Designing a minibinder against a bacterial lipocalin-like protein

The target, a lipocalin-like domain-containing protein: MKWILALMAVSALTASAADISGNWKATAEGPNGAMERTFVFKVEGNKVTGESNSSMMGKSTISDGKVEGDTVTFTLNGKFGDQEVKLNYKGKINGNEIKFSSEMAGGGGGGAPIEWTAKKQ

The starting binder, 93 residues long: MSERERERAEFYEIENIIAFLLGPLGLKGEVYFSPNFILLRIRPKDSDDYVELEAYNRSEFLKQFQRFIRDYRRYKRKGLKPNFSFRFRAERA

Here is the predicted structure of the unmutated complex.
């Protein structure tokens, strides 16, 4: 009697993060009307990369993006004229909707956080 | 929503960015809208003087603001105090 080769099972990774990959359209209400911004997210494990576009600032890139459970956080790196600006985003994921809050990174004088509702396209 | 309405709406986020950029320079900014132009009043925190940037659209506004920041930083590095001359033109919506 001969036993030939036992298969070794590799433990599956446990995913704890929602997969928000894809195209999203976000709106926010301000004192002068609604603002619009788009996002393209790519999730790899719990890390989020991608980009965003708005008519005001054009293309912005995502850094330090991460999803943990139903929470996503990232920094948005953009420009205002020739000035570099960074915005911190924190979101709560609910299916095809994310409620974001955004504010200037680094503190020191921005206004109140801006509240966004993003919907998957 | 019209392009004018969209431009006006976007200034909520712009005001936060302006405050963030002006703060380290010891400056405050106030934005005023009218149907025909955008006015930014920039004031030193320690003075009653101010300068106003007047623009008819978002693109012109960004160019003027960028020029102001660049020139103001240059003046500060040289130890100069900018002279403020003003023309004020504002209407409330």

The target's site spans several strands and loops. It offers nonpolar side chains, including Met35, Met56, Phe80, Met104 and Ile114, and polar ones, including Asn32, Arg37, Asp82 and Gln83. The binder meets it with helices 1 and 2. All structures and effects described here come from computation, not experiment. Each candidate is built on, and compared with, the current lead, initially the starting binder. Changes always refer to binder residues.

Candidate 1. Ile17→Val shortens a helix 1 side chain that rests against target Phe80 and Met104. The change is predicted to weaken binding, and no reliable bound arrangement emerges. Valine probably reaches less far into this nonpolar patch.

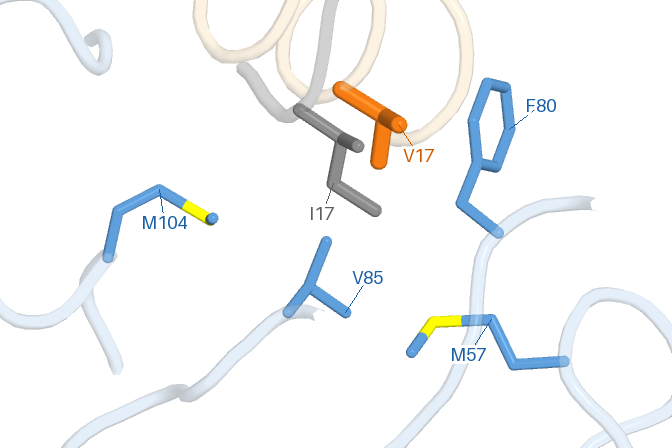
Ile17→Val, overlaid on the earlier pose near target Phe80 and Met104, with the old side chain gray, the new one orange and target residues blue. Each close-up shows one of several predicted models, with close polar atoms joined by dashes; the text follows the consensus of the predictions, so the two can differ.

Candidate 2. Glu10→Lys, Ile14→Leu and Asn16→His alter helix 1, and Gln66→Met alters helix 2. Glu10 hydrogen-bonds to target Ser55 and touches Met56, Ile14 contacts target Met56 and Phe80, Asn16 grazes the region around target Met104, and Gln66 hydrogen-bonds to the backbone of target Asp82. Predicted binding is greatly reduced. The placement is too uncertain to read, though losing two hydrogen bonds could contribute.

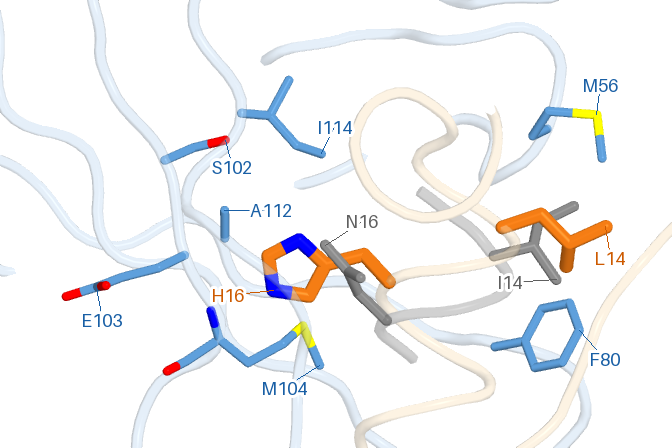
Asn16→His and Ile14→Leu near target Met56, Phe80, Met104 and Ile114.

Candidate 3. Gln66→Lys alone replaces the amide that bonds to the backbone of target Asp82. This is computed to be unfavorable, with no dependable pose. A positive charge near aspartate looks attractive, but a long, flexible lysine may be poorly placed to preserve the hydrogen bond.

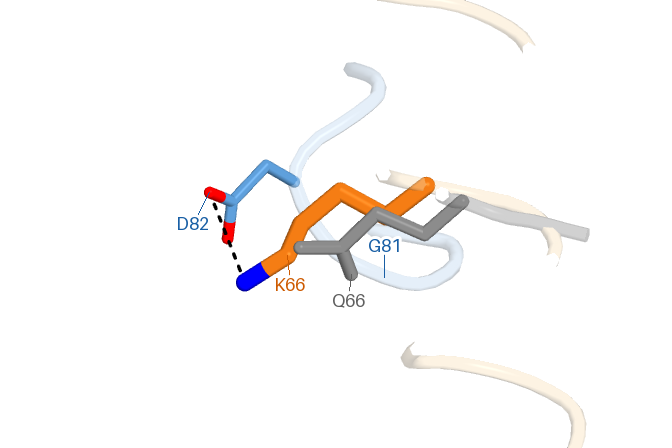
Gln66→Lys beside target Gly81 and Asp82.

Candidate 4. Ile17→Met and Gln66→Arg replace the binder's contact with target Phe80 and Met104 and its link to target Asp82. The pair is expected to reduce affinity sharply. The model cannot place this binder with confidence, and the two effects cannot be separated.

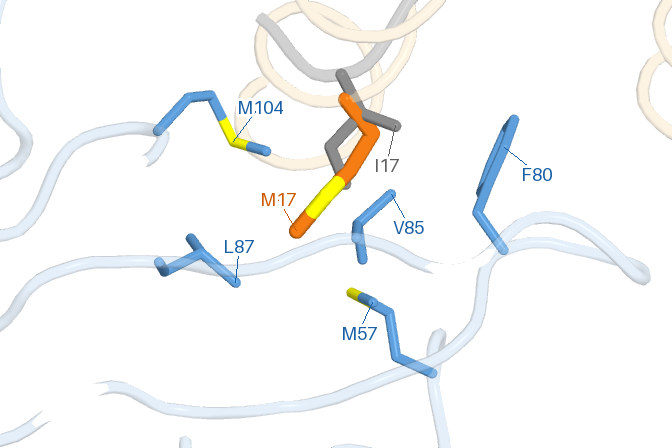
Ile17→Met among target Met57, Phe80, Val85, Leu87 and Met104.

Candidate 5. Glu13→Asp shortens a helix 1 residue that forms a salt bridge with target Arg37 and touches Ile114, while Gln66→Phe puts a ring beside target Asp82. Together they are predicted to destabilize the complex severely. No clear pose results. Aspartate may fall short of the arginine, and phenylalanine has no side-chain hydrogen-bond donor.

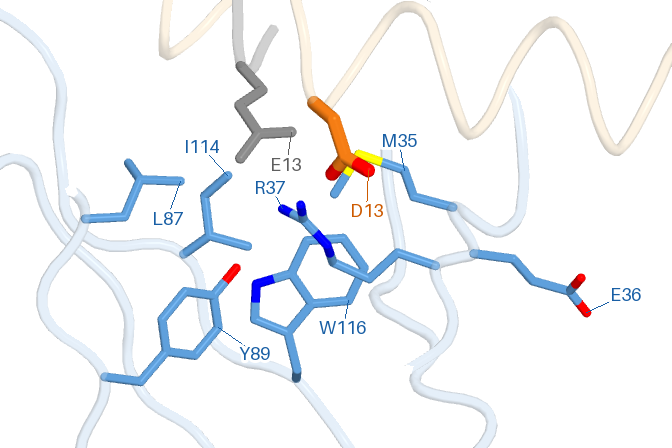
Glu13→Asp near target Met35, Arg37 and Ile114.

Candidate 6. The changes are Glu10→Tyr, Ile14→Thr, Asn16→Met and Phe65→Val. Glu10 bonds to target Ser55, Asn16 only brushes the target, and Ile14 and helix 2's Phe65 both lean on target Phe80. Predicted binding is reduced, and the docking is uncertain. Shrinking two neighbors of Phe80 is one possible cause.

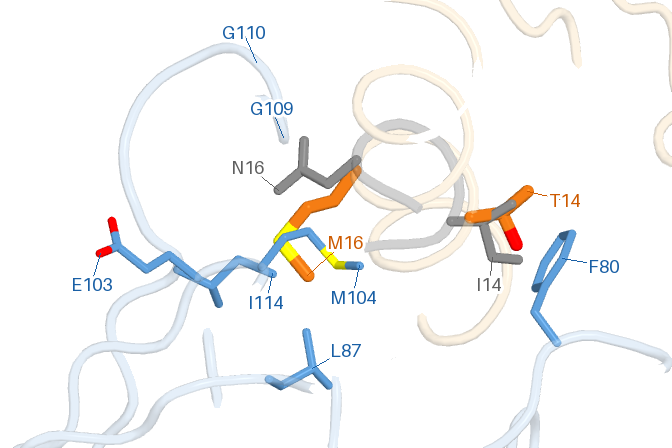
Asn16→Met and Ile14→Thr near target Phe80, Leu87, Met104 and Ile114.

Candidate 7. Ile14→Thr and helix 2's Leu62→Ile change two contacts with target Phe80. They come with Phe33→Val in strand 1, which skims target Asn32, and Phe84→Leu in helix 3, which has no stable contact. The set is expected to reduce affinity. Thr14 and Ile62 still touch Phe80, and binder Asn16 gains a hydrogen bond to the backbone of target Ala112. However, position 14 loses target Met56, so thinner nonpolar packing may be partly responsible.

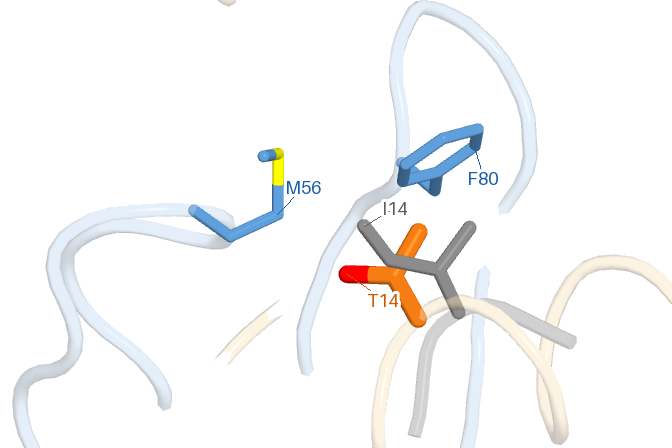
Ile14→Thr beside target Met56 and Phe80.

Candidate 8. Glu10→Pro, Tyr12→Phe, Glu13→Arg and Phe65→Val are combined. The glutamates engage target Ser55 and Arg37, respectively, Tyr12 lies against target Gly30, Pro31, Met35 and Ile114, and Phe65 meets target Phe80. The result is computed to be highly unfavorable, without a trustworthy pose. Reversing the charge opposite Arg37 is a plausible cause, and proline may also disturb the helix.

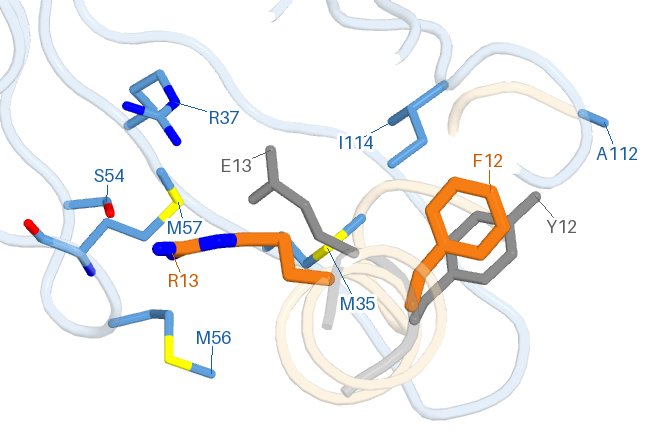
Glu13→Arg and Tyr12→Phe, overlaid on the earlier pose near target Met35, Arg37 and Ile114.

Candidate 9. Arg8→Ile, Glu10→Leu and Ile18→Met change helix 1 contacts with target Asn32, Ser55 and Phe80, respectively. Arg73→Leu replaces helix 2's hydrogen-bond partner for target Gln83. These changes are predicted to weaken binding greatly. The binder finds no settled position, perhaps because three charged side chains at the interface become nonpolar.

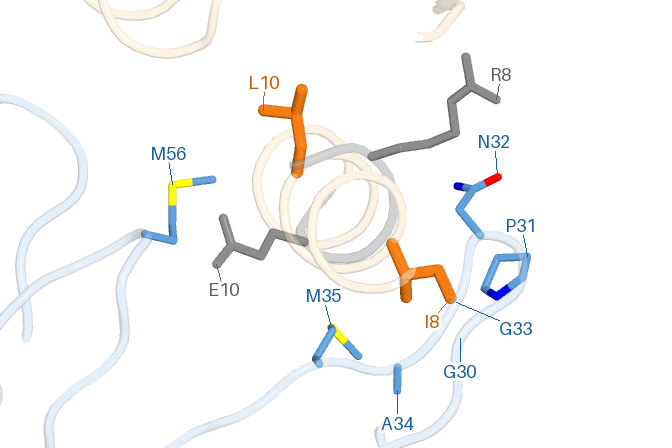
Glu10→Leu and Arg8→Ile, overlaid on the earlier pose near target Asn32, Met35 and Met56.

Candidate 10. Phe11→Glu changes a helix 1 residue with no lasting target contact, and Gln66→Ser shortens the residue bonded to the backbone of target Asp82. Predicted binding is greatly improved, and this becomes the current lead. Ser66 hydrogen-bonds to both the backbone and the side chain of Asp82, while Glu11 lightly touches target Asn32. Binder Phe20, Leu62 and Ile69 gain target Ala105, Gly81 and Gln83, respectively, as Tyr12 and Arg58 give up some packing. A small hydroxyl may let helix 2 settle against the loop, though neither change is tested alone.

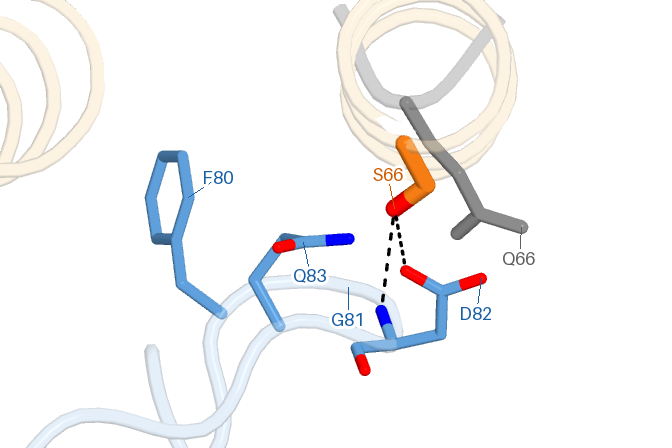
Gln66→Ser beside target Phe80, Gly81, Asp82 and Gln83.

Candidate 11. Arg8→Tyr, Ile14→Met, Arg58→Glu and Arg70→Lys are made together. Arg8 grazes target Asn32, Ile14 contacts target Met56 and Phe80, and in helix 2 Arg58 brushes target Ser55 and Met56 while Arg70 forms a salt bridge with target Asp82. A large drop in affinity is expected. Met14 keeps both partners and Glu58 rests on Met56, but Tyr8 and Lys70 make no steady contact. The missing salt bridge is a likely contributor.

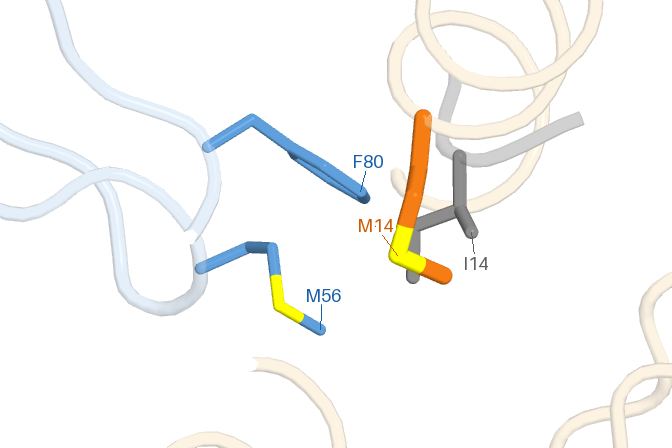
Ile14→Met beside target Met56 and Phe80.

Candidate 12. Leu62→Ile alone moves the branch point of a side chain lying against target Phe80 and Gly81. It is predicted to destabilize the complex markedly. Ile62 keeps Phe80 but loses Gly81. Despite some gains elsewhere, binder Ala9, Ile17 and Ile18 lose target Gly33, Met104 and Phe80, respectively. Branching close to the backbone apparently changes how both helices sit, so shape seems to matter as well as hydrophobicity.

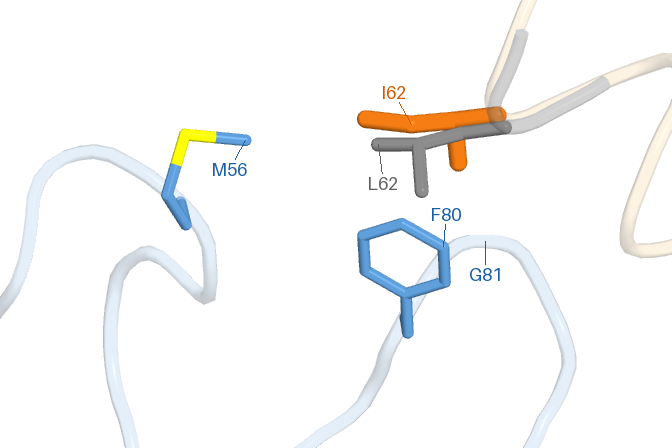
Leu62→Ile near target Met56, Phe80 and Gly81.

Candidate 13. Ile17→Arg puts a long, charged side chain where isoleucine now contacts target Met56, Phe80 and Met104. The change is predicted to strengthen binding and is carried forward. Arg17 lies along target Met57, Phe80, Val85, Leu87 and Met104, and binder Tyr12 gains a hydrogen bond to the backbone of target Ala112. Arginine's long carbon stem probably covers more of the patch, outweighing the nearby like charge of target Arg37. This fits the result with the shorter valine, while methionine was never tested alone.

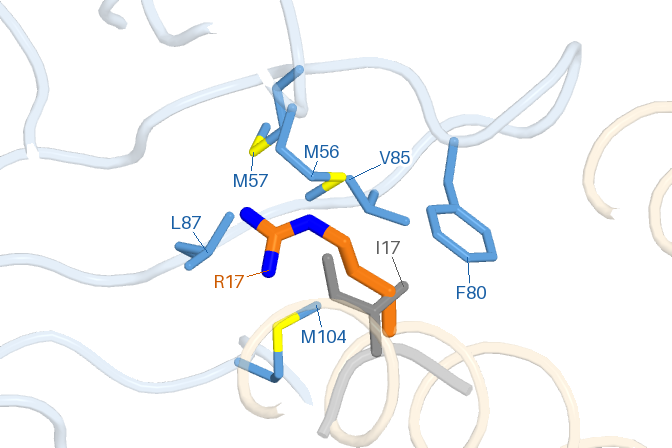
Ile17→Arg among target Met57, Phe80, Val85, Leu87 and Met104.

Candidate 14. The changes are Tyr12→Pro, Glu15→Arg, Asn16→Met and Arg58→Leu. Tyr12 touches target Pro31 and Ile114 and bonds to Ala112, while Asn16 touches target Met104 and Gly110 and bonds to the backbone of Gly111. Glu15 has no steady partner, and Arg58 skims target Met56. The set is expected to enhance affinity and becomes the current lead. Met16 spreads over target Leu87, Ser102, Glu103, Met104 and Ile114, and Pro12 meets target Met35 and Ile114. Arg15 and Leu58 make little or no contact. Binder Glu10 trades its bond to target Ser55 for a salt bridge with Arg37, and Arg6 reaches target Met56. Broader nonpolar packing may help, but Met16 also appeared in candidate 6 and cannot be credited alone.

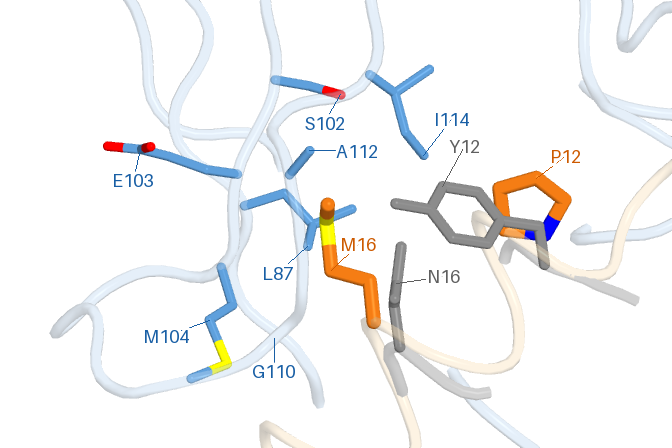
Asn16→Met and Tyr12→Pro near target Leu87, Ser102, Met104 and Ile114.

Candidate 15. Phe20→Tyr adds a hydroxyl to a helix 1 ring resting on target Val85, Lys86, Met104 and Ala105. Predicted binding is essentially unchanged, so the current lead stays. Tyr20 keeps the same four partners, suggesting that the ring does the work.

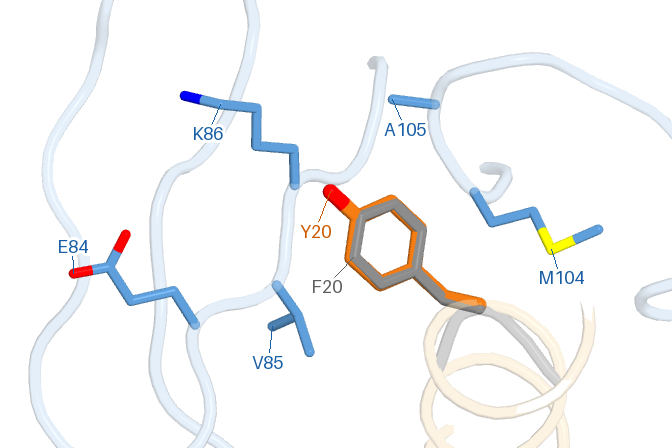
Phe20→Tyr beside target Val85, Lys86, Met104 and Ala105.

Candidate 16. Glu10→Arg reverses a charge that pairs with target Arg37 beside Met35 and Met56, and Phe65→Met replaces a ring touching target Phe80. The combination is computed to be strongly unfavorable and yields no reliable pose. Repulsion from Arg37 and poorer packing against Phe80 are both plausible.

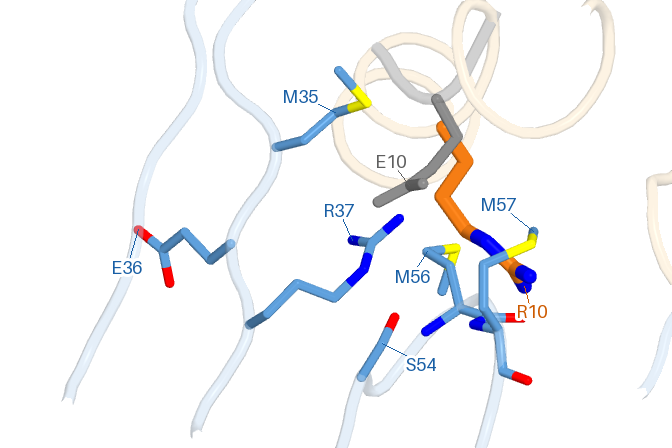
Glu10→Arg, overlaid on the earlier pose near target Met35, Arg37 and Met56.

Candidate 17. Arg6→Tyr alters a helix 1 contact with target Met56, and Arg73→Ile replaces the hydrogen-bond partner of target Gln83. Predicted binding is much reduced. Neither new residue holds a contact, and the binder shifts. Its Glu10 loses the salt bridge to target Arg37, while Met16 and Phe20 lose target Met104 and Ala105, respectively. One or both arginines may help hold the binder in register.

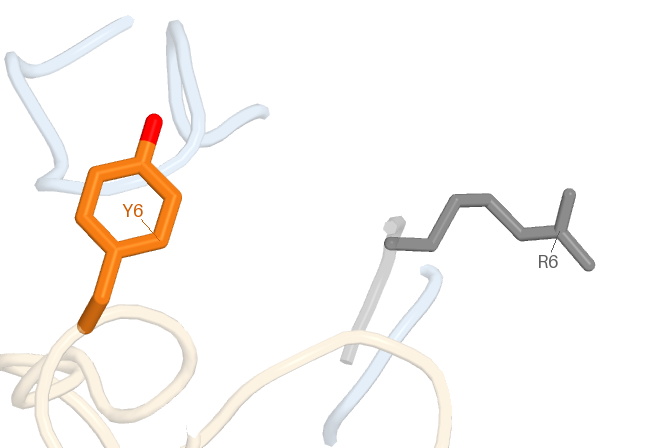
Arg6→Tyr, with the old binder overlaid on the new pose and no target residue close enough to draw.

The best design overall is candidate 14, which is predicted to bind far more strongly than the starting binder and has a confidently modelled interface. It carries Phe11→Glu, Tyr12→Pro, Glu15→Arg, Asn16→Met, Ile17→Arg, Arg58→Leu and Gln66→Ser.

Its sequence: MSERERERAEEPEIRMRIAFLLGPLGLKGEVYFSPNFILLRIRPKDSDDYVELEAYNLSEFLKQFSRFIRDYRRYKRKGLKPNFSFRFRAERA

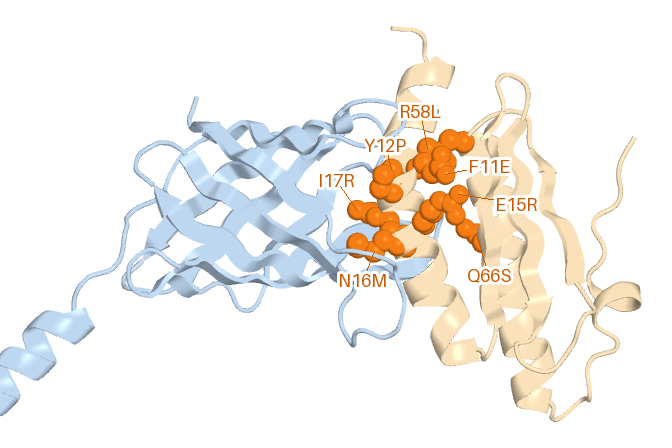
The final complex, with the target pale blue, the binder pale orange and the side chains that differ from the start as orange spheres.

The predictions favor a binder that surrounds target Phe80 with nonpolar side chains, here Ile14, Ile18, Leu21, Phe61, Leu62 and Phe65, joined by the long stem of Arg17. On the neighboring patch around target Met104, they favor methionine at binder position 16 and an aromatic ring, phenylalanine or tyrosine, at 20.

Around this core, the favored design matches the target's polar groups. Binder Glu10 and Glu13 pair with target Arg37, and Arg8 and Glu11 hydrogen-bond to target Asn32. On helix 2, a small Ser66 and a charged Arg70 hold target Asp82, while Arg73 bonds to target Gln83.

The changes that the predictions most directly advise against, each tested alone, are valine at binder position 17, isoleucine at 62 and lysine at 66. Combined changes suggest, less firmly, also avoiding positive charge at 10 or 13, other bulky residues at 66, smaller side chains at 14 or 65, and the loss of arginine at 70 or 73.